# Substitutions in a minibinder against a Rhodobacterales cyclase

The target was a cyclase from Rhodobacterales, or possibly one domain of it.

Target sequence: MQLLLQIDTPDYDGWKSTWDSGAEDRANSGLTQLQLWRAVDHGAAFALLEVHNPAHAKDWLAKETSFGGVTTATFLRTV

Starting binder sequence: GDDDEAANAIFWAEGEIRATDPDSVREMVRDMMRQTRKQYDDRGIKMSKRRRKALIAAIVAIASFMYERLTGRPPSDDELAEFRRLAAEAL

In silico complex, binder last:
């Protein structure tokens, strides 16, 4: 299972620094980063994460939606 | 198994993506998958069939978002199918 995040940010470099510092907290929630894309013309980043624990990932996501600038989160199922 | 090495490694592709018009979204899709493939190859990490399917789904979702931002409407089913085909062919 993967999680695709859309993050709207006017300051990619500032966001990226904070994002990278949070890698251990994500790992503790069963999330590991797979890919990161910056949409230069749209003020957005897209993060693709592997989900190792869906319940913990949902708890983490609720906090990030409140303060992390996450606009959209989509769980991707691999069959 | 012991395949968590790839999940525990600091591995991630960083890239800039640009789509300034609907036609450039197709090029963006191909470039995203090619960049990701190269980064897996450069790091010696295998792209499983499951991971490849997840990457295609993610890239199509991003393409749909960019297309809607540029045109004011979601892509048609035919346009979505084209995005999926382009992502799958860019190996």
């Amino acid at each position: 299972m993967q999680l695709l995040l859309q993050i709207d940010t006017p300051d990619y470099d500032g966001w990226k620094s904070t994002w990278d510092s949070g890698a251990e907290d994500r790992a503790n929630s069963g999330l590991t980063q797979l890919q990161l894309w910056r949409a230069v013309d749209h003020g957005a980043a897209f993060a693709l994460l592997e989900v190792h624990n869906p319940a913990h990932a949902k708890d983490w996501l609720a906090k990030e939606t409140s303060f992390g600038g996450v606009t959209t989160a989509t769980f991707l199922r691999t069959v | 198994g012991d395949d968590d090495e790839a999940a525990n490694a600091i591995f991630w592709a960083e890239g800039e993506i640009r789509a300034t018009d609907p036609d450039s979204v197709r090029e963006m899709v191909r470039d995203m998958m090619r960049q990701t493939r190269k980064q897996y190859d450069d790091r010696g990490i295998k792209m499983s069939k499951r991971r490849r399917k997840a990457l295609i789904a993610a890239i199509v979702a991003i393409a749909s978002f960019m297309y809607e931002r540029l045109t004011g409407r979601p892509p048609s089913d035919d346009e979505l199918a084209e995005f999926r085909r382009l992502a799958a062919e860019a190996l």

All structures here were predicted, and each effect on binding reflects a model's assessment of the interface rather than a measurement.

Mutant 1. I62W, in the binder's third helix, ranked far lower than the starting design, which served as the first baseline. I62 had rested against target L4, W37 and F46, a hydrophobic patch on the target's strands. With tryptophan, the model could not place the binder with confidence, suggesting that the large indole ring did not fit there.

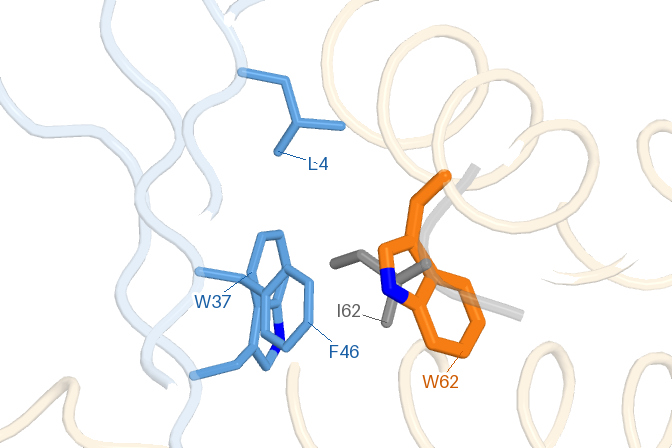
I62W beside target L4, W37 and F46, with the old side chain in gray, the new one in orange and target residues in blue. These views use one predicted model apiece and draw its polar contacts as dashes; the text goes by what most predictions agree on, which may be fewer bonds.

Mutant 2. R50K, also in helix 3, left computed binding about the same. The arginine had lain against target T78, whereas the lysine only grazed T78 and Q2. Binder I17 gained a contact with target F46, and binder K53 a hydrogen bond to the backbone of target V79. Either long, positive side chain seemed acceptable.

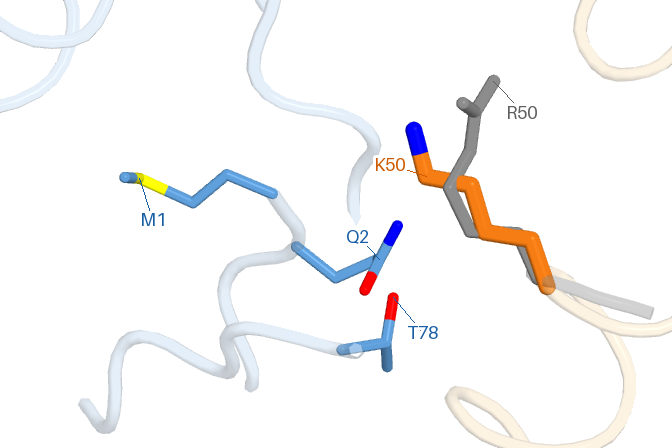
R50K with target M1, Q2 and T78.

Mutant 3. M32W in helix 2 and I59L in helix 3 together gave a much poorer predicted binder. Both original residues had touched target W37. The new tryptophan still did, but the leucine made no consistent target contact, and binder A58 lost target L48. Packing around W37 may have been disturbed, although neither substitution could be blamed individually.

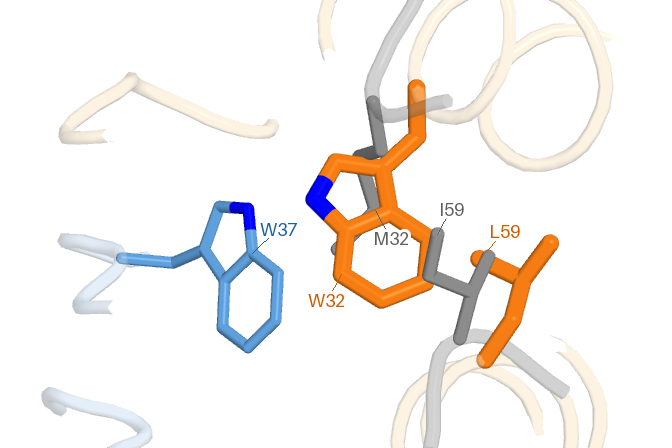
M32W and I59L with target W37.

Mutant 4. With R18Y, in the loop after the binder's strand, the ranking hardly moved. The tyrosine kept the arginine's contact with target V40 but gave up its salt bridge to target D41. That charge pair apparently contributed little.

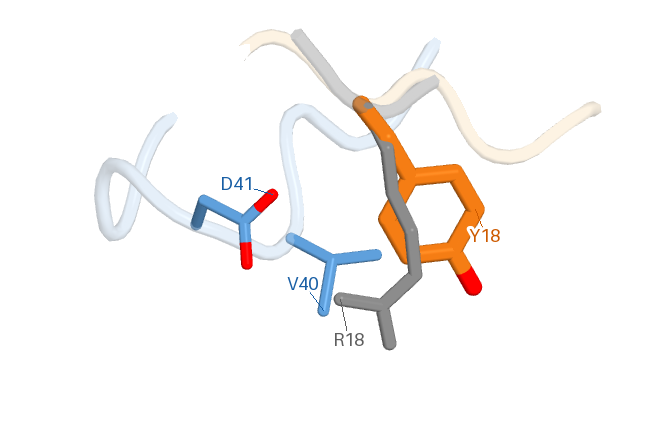
R18Y with target V40 and D41.

Mutant 5. K53L, in helix 3, was about as likely to bind as the baseline, by the model. The lysine had brushed target V79, and the leucine only brushed target T78. A hydrophobic side chain probably had little surface to bury at this margin of the interface.

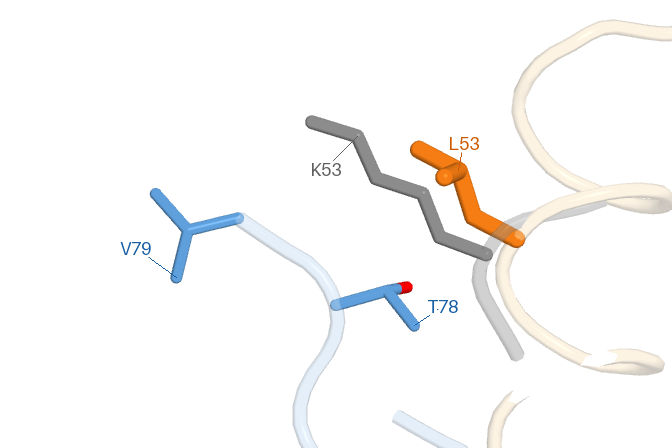
K53L with target T78 and V79.

Mutant 6. I62L ranked level with the baseline. Leucine retained target W37 and F46 but lost L4. Other contacts were traded: binder E16 and R18 lost their salt bridges, for example, while binder R69 gained one with target D41. Taken with mutant 1, this suggested that the patch accepted a different aliphatic shape but not much more bulk.

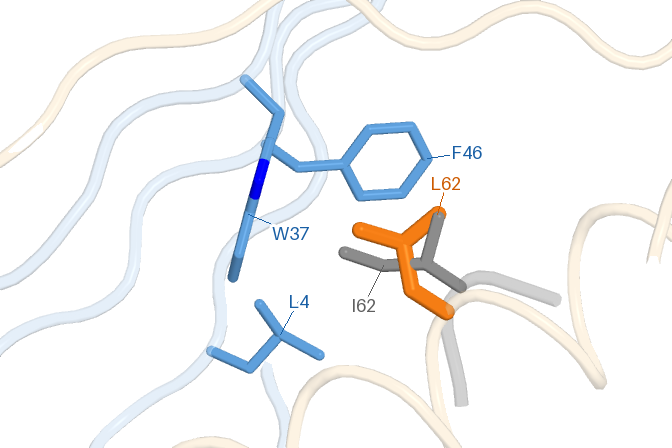
I62L with target L4, W37 and F46.

Mutant 7. F11L, in helix 1, made no clear difference to predicted binding. The phenylalanine had only skimmed target L34, and the leucine skimmed target Q33, while binder K53 settled against target T78. The aromatic ring appeared dispensable.

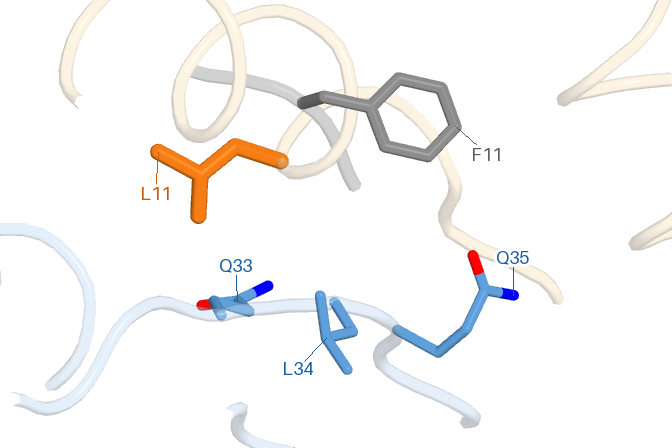
F11L with target Q33, L34 and Q35.

Mutant 8. A13F, in the loop before the binder's strand, and I17V, within that strand, together matched the baseline by the score. Binder residue 13 kept its backbone hydrogen bond to target L36. The valine, like the isoleucine, lay against target W37 and A39 and paired with the backbone of R38 and V40. Both are β-branched residues that suit strands, which may explain why the pairing survived.

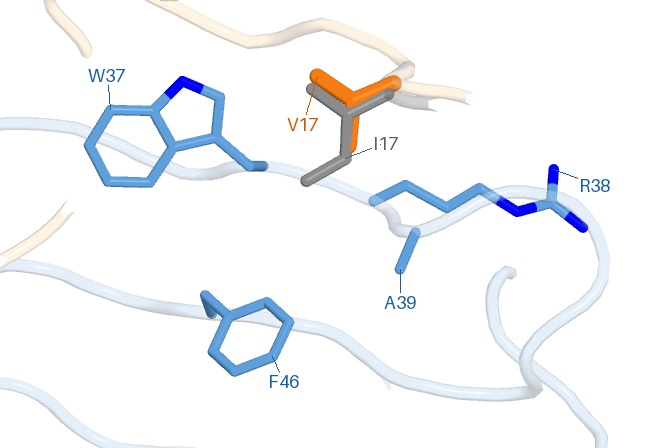
I17V with target W37, R38, A39 and F46.

Mutant 9. W12K, in helix 1, ranked higher and became the baseline. The tryptophan had leaned on polar target Q33, whereas the lysine made only glancing contact with target D20. New contacts appeared elsewhere: binder A13 packed against target Q35, binder T36 hydrogen-bonded to Q35, and binder Y40 to the backbone of target L34. Removing the bulky ring may have let the binder sit more favorably along this strand, with the positive charge near D20 a possible further help.

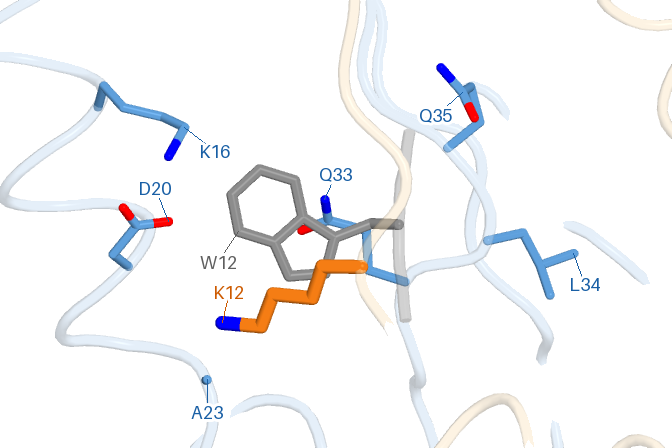
W12K with target K16, D20, A23, Q33, L34 and Q35.

Mutant 10. G15I, in the binder's strand, left the ranking essentially unchanged and was not kept. The isoleucine preserved the glycine's backbone hydrogen bonds to target L36 and R38 and added packing against Q35 and W37. Binder E14 exchanged its salt bridge with target K16 for a hydrogen bond to target Y12, and binder Q39 bonded to target Q35, but binder A13 lost its contacts with Q35 and L36. The gains and losses may have cancelled.

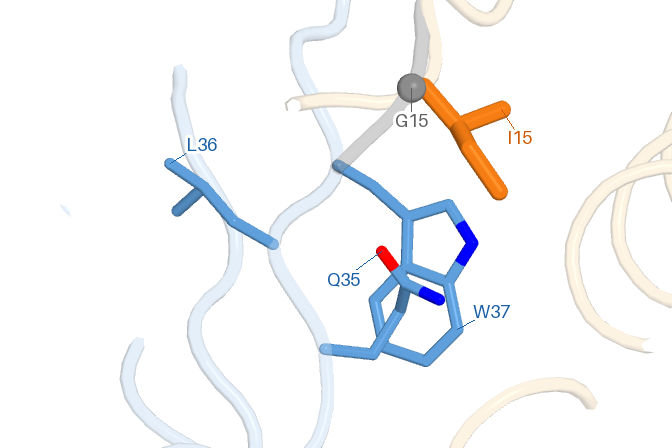
G15I with target Q35, L36 and W37.

Mutant 11. Computed binding went up with F65R, in helix 3, which joined W12K in the baseline. The phenylalanine had contacted target F46, while the arginine lay against target T72 and hydrogen-bonded to T74. A long side chain with a polar tip plausibly suited this threonine-lined border of the hydrophobic patch. Elsewhere, binder I17 gained target F46 and binder E16 lost its salt bridge with target R38.

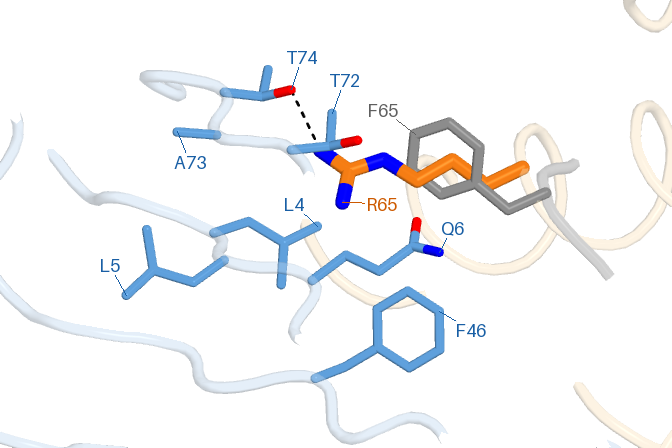
F65R with target L4, L5, Q6, F46, T72, A73 and T74.

Mutant 12. G15I in the strand, combined with A54I in helix 3, was superior by the score, and both were carried forward. Binder I15 kept the backbone pairing and added contact with target W37. Binder I54 reached target T78 as well as Q2, which the alanine had already touched. Binder E14 again switched from target K16 to target Y12, and the backbones of binder F11 and K12 bonded to target Q33 and K16, respectively. Because G15I alone had been neutral, fuller packing by I54 was a plausible cause. However, A54I was never tested alone and the baseline had since changed, so the gain could be assigned only to the pair.

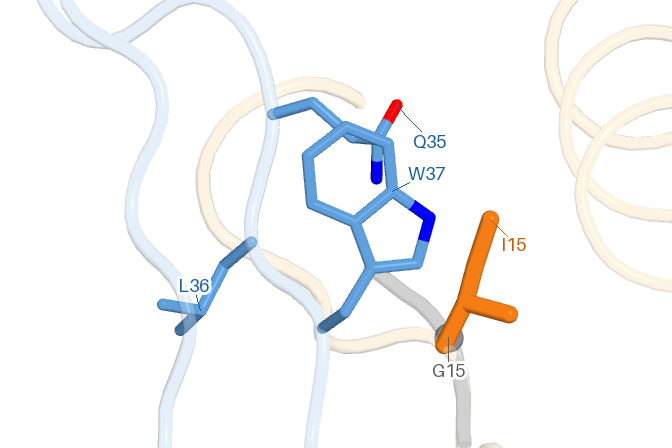
G15I with target Q35, L36 and W37.

Mutant 13. E14L, just before the binder's strand, was far less likely to bind, by the model. The glutamate had hydrogen-bonded to target Y12 and nestled against Y12, L36 and R38. The leucine held no lasting contact with the target. The backbone bonds from binder F11 and K12 also disappeared, as did the contact of binder I17 with target F46, and a new salt bridge from binder R69 to target D8 did not compensate. The carboxylate, which leucine cannot mimic, probably helped to anchor this whole segment.

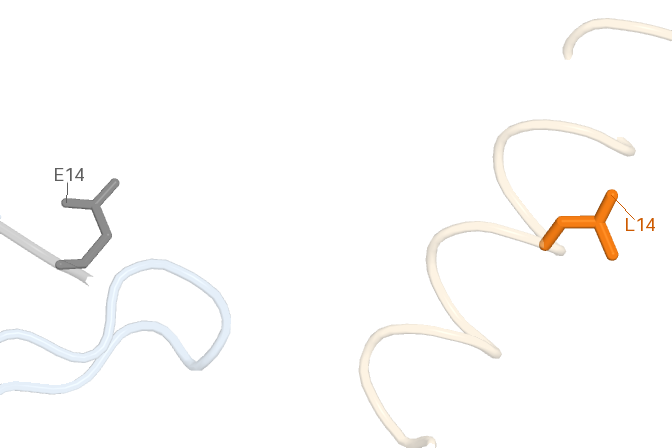
E14L, with the old binder superimposed on the new pose and no target residue near enough to be drawn.

Mutant 14. A57L, in helix 3, ranked about even with the baseline. The alanine had scarcely reached target L76 and T78, and the leucine rested on T78. There seemed to be room for a larger residue, but little reward for it.

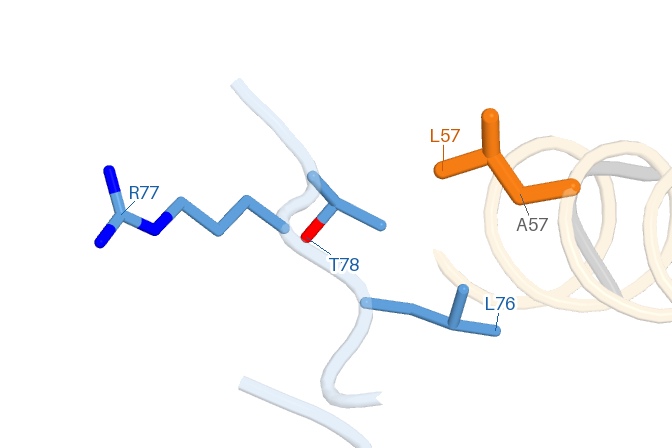
A57L with target L76, R77 and T78.

Mutant 15. Computed binding went down sharply with A58Y, the next position in helix 3. The alanine had fitted against target W37 and L48, and with tyrosine no reliable binding arrangement was found. The helix probably approached the target too closely here to admit an aromatic ring.

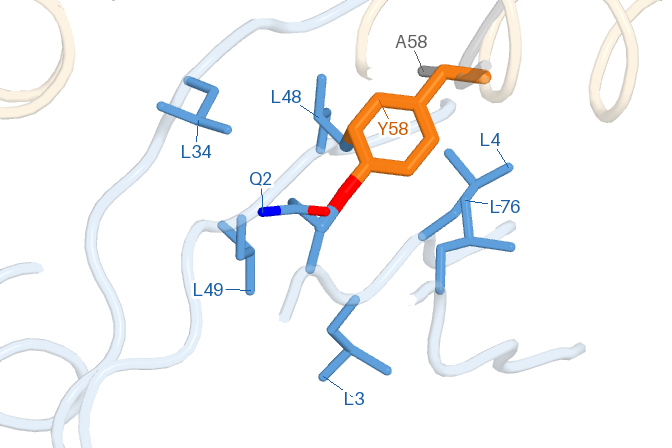
A58Y with target Q2, L3, L4, L34, L48, L49 and L76.

Mutant 16. R18H was neither a better nor a poorer predicted binder to any clear degree. The histidine stayed against target V40 but lost the arginine's packing and salt bridge with target D41. As with tyrosine in mutant 4, that charge pair appeared optional.

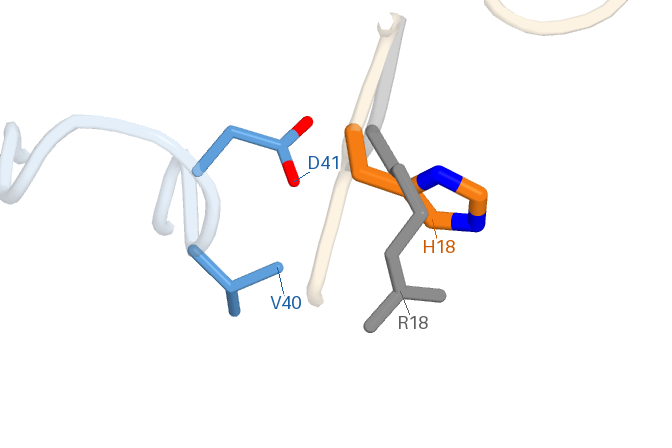
R18H with target V40 and D41.

The best design overall was mutant 12, carrying W12K, G15I, A54I and F65R. It ranked far higher than the starting design, and its interface was predicted with confidence.

Final binder sequence: GDDDEAANAIFKAEIEIRATDPDSVREMVRDMMRQTRKQYDDRGIKMSKRRRKILIAAIVAIASRMYERLTGRPPSDDELAEFRRLAAEAL

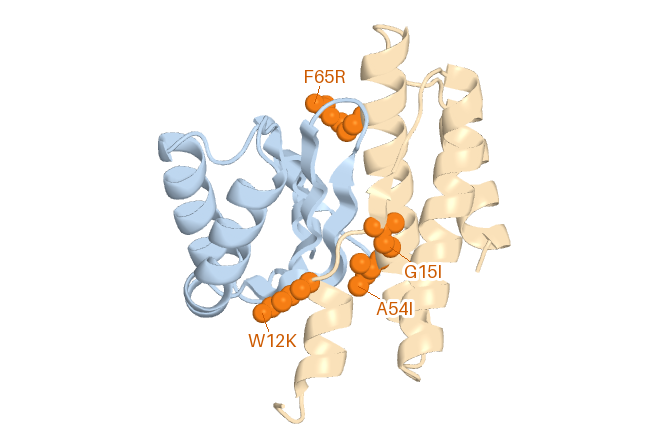
The final complex, with the target in pale blue, the binder in pale orange and side chains that differ from the start as orange spheres.

The predictions favored a binder that paired a strand with the target backbone from L36 to V40 and covered the hydrophobic surface of target L4, W37, F46 and L48 with closely fitting side chains. Binder positions 15 and 17 supplied the pairing, with isoleucine or valine acceptable at 17. Helix 3 did best with a small residue at 58 and a medium aliphatic one at 62. Binder M32, L55 and M66 completed the packing, although none was varied alone.

Around this core, the model preferred polar residues at three binder positions: glutamate at 14 to bond with target Y12, lysine over tryptophan at 12, and arginine over phenylalanine at 65, near target T72. Isoleucine at binder 54, against target Q2 and T78, was favored in combination with I15. Binder positions 11, 18, 50, 53 and 57 tolerated the substitutions tried without benefiting. The predictions argued most strongly against large aromatic residues at binder 58 or 62, a hydrophobic replacement for binder E14, and the combination of M32W and I59L beside target W37.